# Fitting a helical minibinder to the strands of a UPF0235 protein

How does a helical binder grip a surface made mostly of β-strands, where nonpolar side chains lie among polar groups and exposed backbone? Covering the nonpolar groups releases water, but any polar group buried with them needs a new hydrogen-bond partner. That is the problem posed by the target, UPF0235 protein E3J70_07340 from a Candidatus Heimdallarchaeota archaeon.

Target sequence: MVLRDTISESENNVVLQLQVKPNSKKQEIIVDSFDKKITVFVKAQPDKGKANKELLKFMAKILEKTTSDISIVAGQTSRDKTIIVRNDSKQNVERKILEFERQ

Starting binder, 78 residues: DLEAAFREAAAEWAEKNLDEDEEINEEVLEAYFIFLMFIYEQVKENGFRELGKFMSPDDVEVLKRILKRLLIAEALQQ

Computed backbone of the complex, before any changes:
Amino acid sequence: MVLRDTISESENNVVLQLQVKPNSKKQEIIVDSFDKKITVFVKAQPDKGKANKELLKFMAKILEKTTSDISIVAGQTSRDKTIIVRNDSKQNVERKILEFERQ
Amino acid sequence: DLEAAFREAAAEWAEKNLDEDEEINEEVLEAYFIFLMFIYEQVKENGFRELGKFMSPDDVEVLKRILKRLLIAEALQQ
Repeated sequence: MVLRDTISESENNVVLQLQVKPNSKKQEIIVDSFDKKITVFVKAQPDKGKANKELLKFMAKILEKTTSDISIVAGQTSRDKTIIVRNDSKQNVERKILEFERQ
Repeated sequence: DLEAAFREAAAEWAEKNLDEDEEINEEVLEAYFIFLMFIYEQVKENGFRELGKFMSPDDVEVLKRILKRLLIAEALQQ
């Protein structure tokens, strides 16, 4: 949140801050390492129920977890969202996001 | 106790953030508890000024009230 990192670790869990852009032509994730920003593009309309469900499924795919491992805990109606990833490390989450982005 | 206060706060924050048709189960509440514990430590170290960078002013106001109650609860137990 306030830290220089958009990816933080708290007791075997990861706190992840994302900017979500709905109404996109395709799903993608972009990391701006200079600004420390992670942007996720989803196809769904900004109907918060649909875009949020698509976001969780897409993040689960990227992180190789299930949707039950990932929760949106702030910004449900905002494009700026905070997500908890259960039972993971900062290093592993960062690595998987970067590997996926490079593909 | 302080843990109970955090869990009540997590439920309060979840109700504000989740739609009526979204299920609040033990996994969701645990995620909210983890979030509040993380934010609480950030606020203890850095104060409240950075909360507004990532959420609406209304959300910041609610979260700030919750965190202030937790700060008081911790102080009273010490």

All structures and binding changes here are a model's predictions, not observations. Each variant is made from, and compared with, the best design so far, called the incumbent.

## L18A and F35K

Binder L18, in a loop, grazes target Q76, while F35 on helix 2 rests against target V73, A74, T82 and I84. What follows when they become alanine and lysine?

Predicted binding is weaker. The binder docks differently, and neither new residue holds a contact. A charged lysine probably suits this largely nonpolar patch poorly, though L18A may contribute.

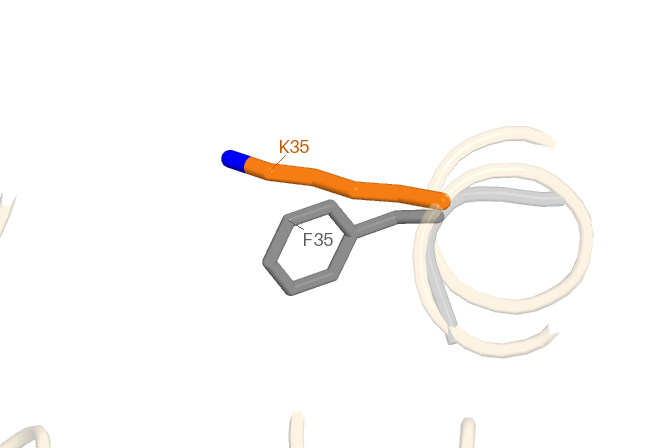
F35K, with the old binder overlaid on the new pose and no target residue near enough to draw; close-ups show old side chains gray, new ones orange and target residues blue. Throughout, dashed lines are the polar contacts of just the one model drawn; the text counts only contacts that most of the models share.

## I39K, N46M and F54Y

On helix 2, I39 brushes target M1 and N46 has no lasting contact. F54 on helix 3 skims target V2, Q17 and D80. How do three replacements at such lightly engaged positions fare?

Computed binding drops sharply, and the model cannot place the binder reliably. The lost contacts hardly explain this. Lysine at 39 might disturb the binder's own packing, but no replacement is isolated.

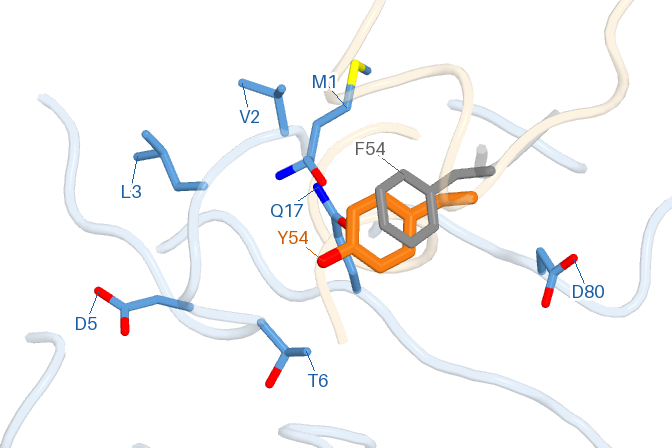
F54Y, overlaid on the earlier pose, with target residues including V2, Q17 and D80.

## F38L

F38 on helix 2 lies against target strand residues S8 and V15. Can leucine do the same job?

Predicted affinity decreases. L38 meets target S10 instead, and binder F35 loses target I84. The broad ring apparently covers this surface, and supports its neighbor's position, better than a smaller branched chain.

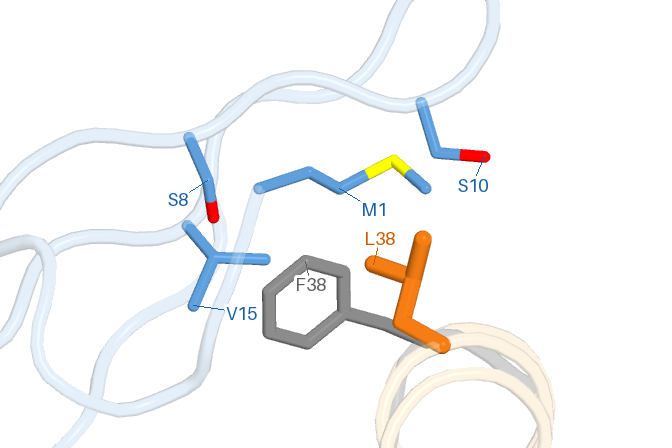
F38L beside target M1, S8, S10 and V15.

## D19Q and F35G

Loop residue D19 forms a salt bridge with target K48, and F35 covers the patch around target V73 and I84. What happens with glutamine and glycine?

The variant is far less likely to bind, by the model, which finds no dependable pose. Glycine removes the ring and tends to destabilize helices, while glutamine gives up the charge pairing. Either could matter.

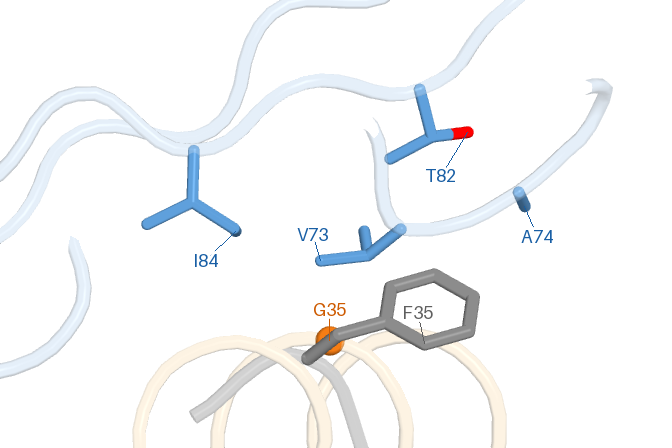
F35G with target V73, A74, T82 and I84.

## E30I and L51V

E30 on helix 2 only just reaches target R86, and L51 on helix 3 makes no sustained contact. Where do isoleucine and valine leave the design?

Computed binding is about the same, so the starting design stays. I30 leans on target R86 and V51 remains unengaged. An added contact need not bring a net gain.

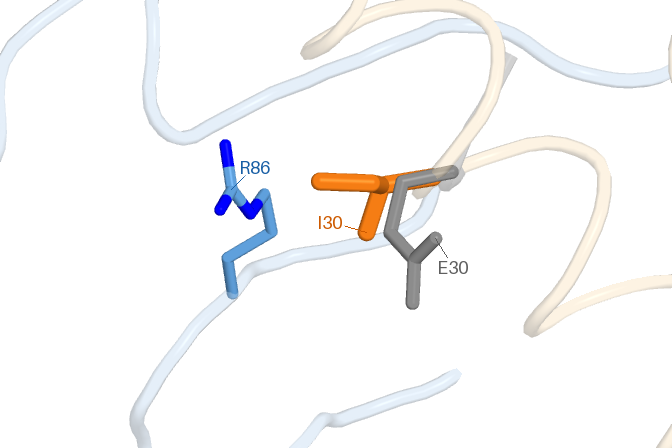
E30I next to target R86.

## N17H and Y32L

N17 on helix 1 touches target Q76. Y32 on helix 2 rests on target V73 and hydrogen-bonds to Q76 and the I72 backbone. What do histidine and leucine change?

Predicted binding weakens. L32 keeps target V73 but cannot form those hydrogen bonds, and H17 merely grazes Q76, although binder L18 now settles against it. Losing tyrosine's hydroxyl is a plausible cause, not separable from N17H.

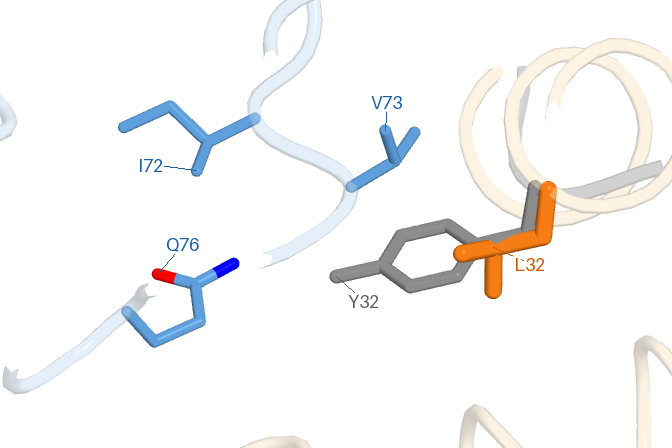
Y32L with target I72, V73 and Q76.

## L18E and I39D

L18 and I39 make only glancing contact with target Q76 and M1, respectively. What if both become acidic?

Predicted affinity falls steeply, with no trustworthy pose. Both charged replacements at 39 accompany large losses, suggesting that isoleucine supports the binder's fold, but neither is tested alone.

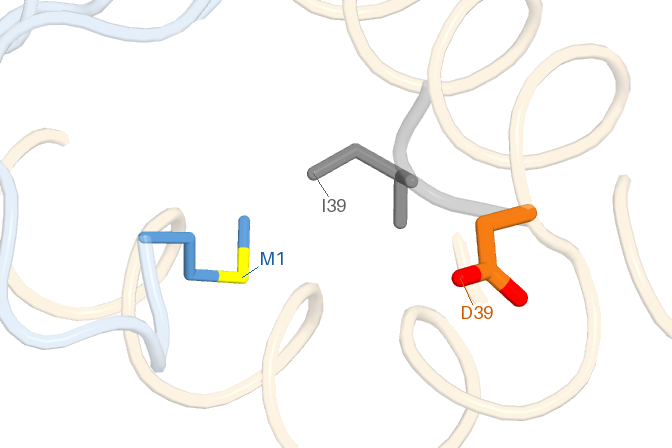
I39D, overlaid on the earlier pose, near target M1.

## Q42M and E50A

Q42 on helix 2 brushes target V2, and E50 on helix 3 brushes target M1. How does the model respond to methionine and alanine?

Predicted binding is essentially unchanged, and the incumbent stays. Neither new residue holds the target. In a shifted pose, binder W13 reaches target A74, and binder E22 and D59 hydrogen-bond to target Q76 and the G75 backbone, respectively. Binder Y32 loses its bond to Q76. These changes may offset one another.

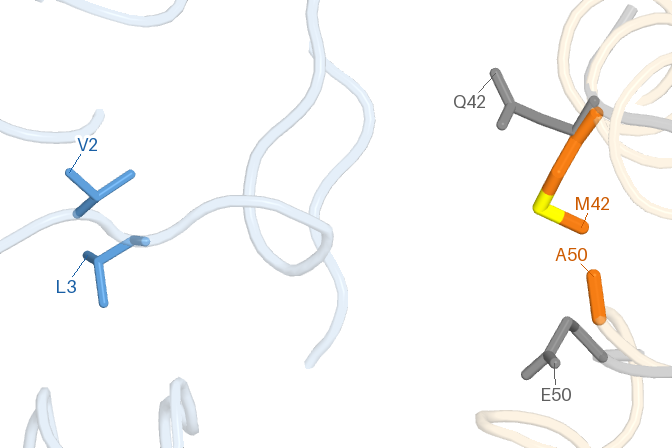
Q42M and E50A with target V2 and L3.

## N17T

Binder N17 sits against Q76 in a target loop. What does threonine alone do here?

Computed binding goes up, and this variant becomes the incumbent. T17 has only a faint contact with Q76, so the contacts do not explain the gain.

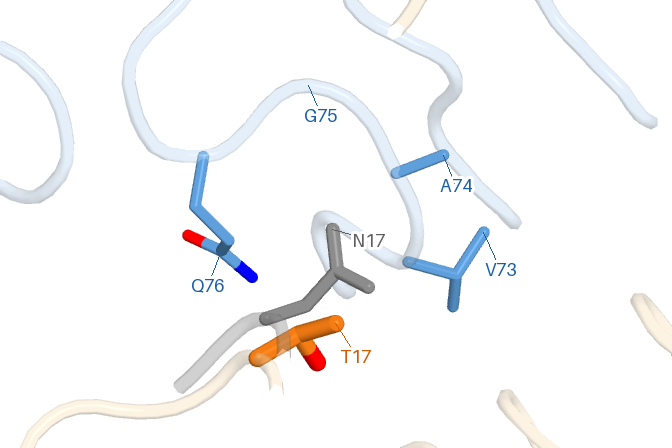
N17T near target V73, A74, G75 and Q76.

## E27Y, I34H and F38V

Along helix 2, E27 skims target S68 and R86, I34 contacts target N13 and I84, and F38 now covers target L3, S8 and V15. How do tyrosine, histidine and valine compare?

Predicted binding is much weaker, and the pose becomes uncertain. Valine shrinks position 38 even further than leucine does, and histidine puts a polar ring by target I84. Both are plausible costs, as is losing the acid near R86.

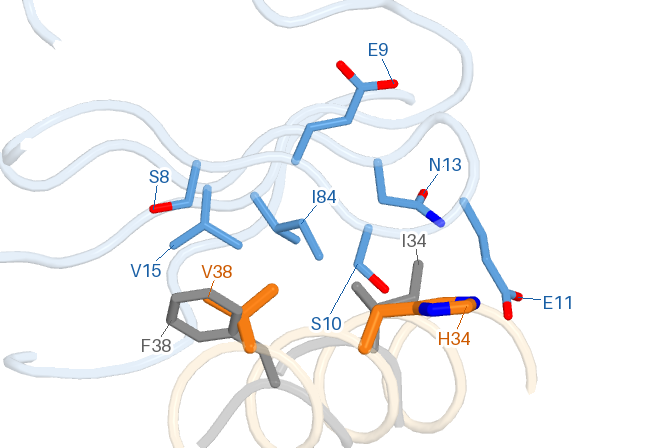
F38V and I34H with target residues including S8, N13, V15 and I84.

## I34L

Binder I34 nestles against target N13 and I84. Is its isomer interchangeable with it?

By the model, the variant is less likely to bind. L34 only skims target N13, I84 and R86, and the pose shifts. Binder E30 and F38 gain target R86 and S10, respectively, but binder A31 and F35 both lose I84. Isoleucine's branching close to the backbone probably helps seat the helix.

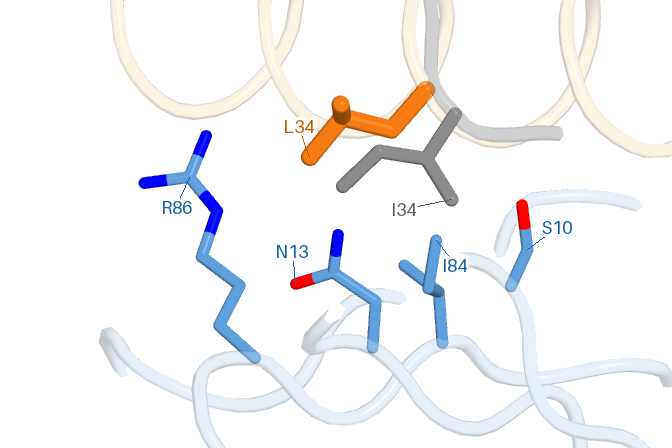
I34L with target S10, N13, I84 and R86.

## A31N and F54Y

A31 on helix 2 contacts target I84, while F54 now lightly touches target G75, D80 and T82. What comes of adding polar groups to both?

Predicted affinity increases, and both replacements are carried forward. N31 keeps target I84 and hydrogen-bonds to S71, R86 and the S68 backbone. Y54 lies on target V15 and Q17, with a backbone hydrogen bond involving T82. As the pose shifts, binder E27 and I34 gain target S68 and R86, respectively, while F35 keeps only V73.

Asparagine's amide, both donor and acceptor, seems well matched to this polar spot, but the credit cannot be divided. Evidently F54Y, also present in an earlier losing variant, is not harmful in every setting.

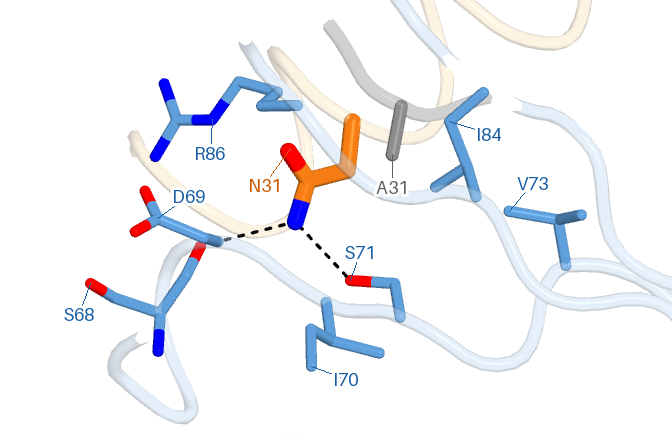
A31N with target residues including S68, S71, I84 and R86.

## F35I

Binder F35 now rests on target V73 alone. Will another nonpolar side chain serve?

Computed binding plunges, and no reliable pose emerges. This lone replacement shows that hydrophobicity is not enough. The ring may supply a shape needed by the interface or by the binder's own packing.

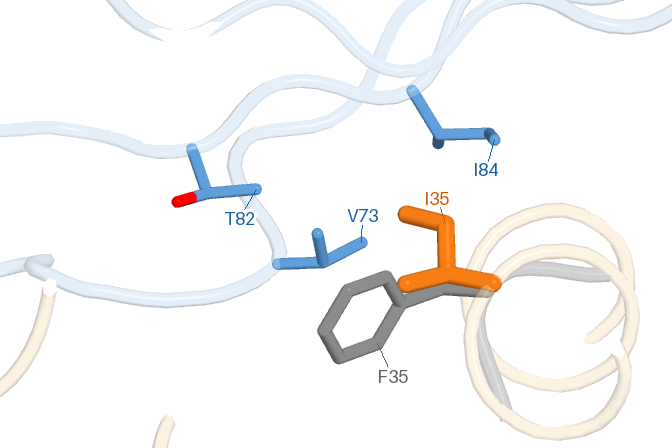
F35I, overlaid on the earlier pose, with target V73, T82 and I84.

## E27D, S56D and R65K

Binder E27 touches target S68 and forms a salt bridge with R86. S56 in a loop and R65 on helix 4 have no stable target contact. What is the effect of two aspartates and a lysine?

Predicted binding is stronger, giving a new incumbent with all three. D27 retains both interactions and also lies against R86, a contact that binder N31 gives up. D56 grazes target S78, and K65 stays unengaged. Binder Y32 settles on target I72, F35 regains I84, and binder K53 gains a backbone hydrogen bond involving target Q17. The shorter acid may seat helix 2 more snugly, though it is not tested alone.

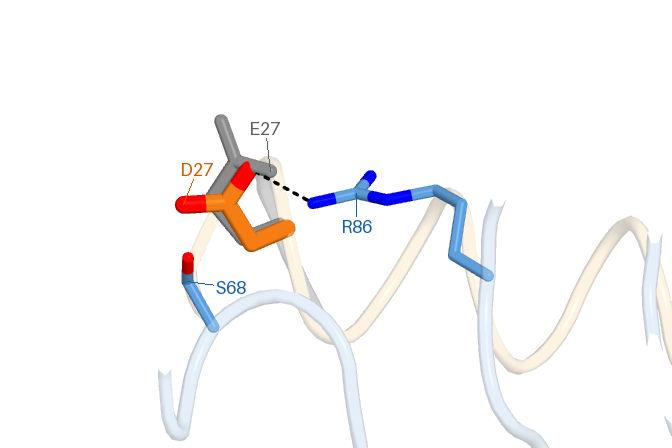
E27D with target S68 and R86.

## D27F, I34L and F35L

Binder D27 touches target S68 and pairs with R86, I34 meets target N13, I84 and R86, and F35 covers target V73 and I84. What results from phenylalanine and two leucines?

The model rates binding far less likely and settles on no convincing pose. The salt bridge becomes impossible, I34L has already lowered predicted binding alone, and position 35 again loses its ring. The costs may add up.

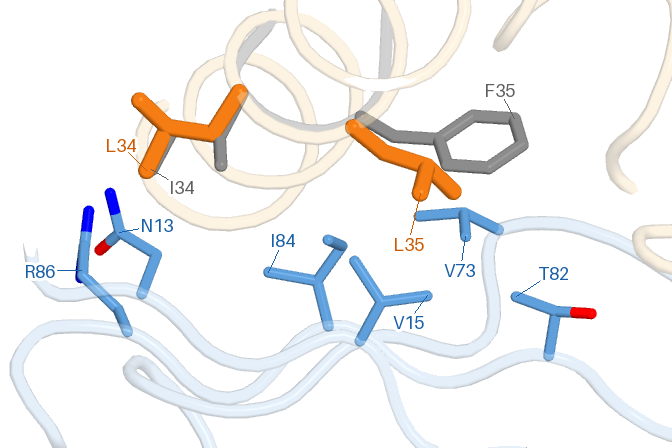
I34L and F35L, overlaid on the earlier pose, with target residues including N13, V73, I84 and R86.

## M37R

M37 on helix 2 has no persistent target contact. What does arginine bring?

Predicted affinity holds roughly level, and the replacement is not kept. R37 forms a salt bridge with target E11, but such a pair may barely repay the cost of shedding water.

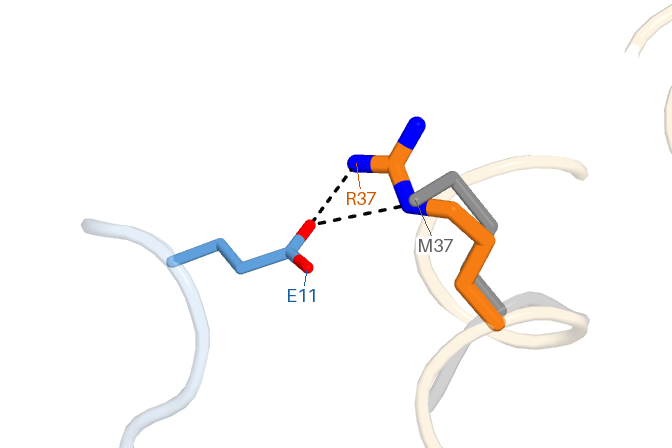
M37R with target E11.

## What this target wants from a binder

The best design carries N17T, E27D, A31N, F54Y, S56D and R65K. Its predicted binding is far stronger than the starting design's, and the model is confident of its interface.

Final binder: DLEAAFREAAAEWAEKTLDEDEEINEDVLENYFIFLMFIYEQVKENGFRELGKYMDPDDVEVLKKILKRLLIAEALQQ

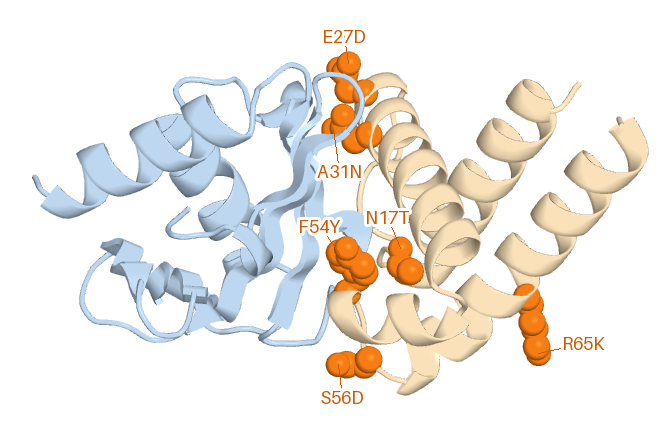
The final complex, with the target pale blue, the binder pale orange and side chains that differ from the start as orange spheres.

The predictions favor a precisely shaped nonpolar face on helix 2: isoleucine at 34 against target N13, I84 and R86, phenylalanine at 35 over V73 and I84, and phenylalanine at 38 over S8, S10 and V15. Single replacements support each choice.

Beside that face, they favor polar partners, though the evidence comes from combined replacements: a short acid at 27 for target R86, asparagine at 31 for S71 and the S68 backbone, and tyrosine at 32 for Q76 and the I72 backbone. Binder W13 bonds to the target V73 backbone, K53 and Y54 engage the strands around Q17, and M55 rests on A74. Threonine is preferred to asparagine at 17, for unclear reasons.

The predictions argue against shrinking the rings at 35 and 38, swapping I34 for leucine and, less certainly, placing a charge at 39. Extra peripheral contacts, even a salt bridge, bring no clear predicted gain here.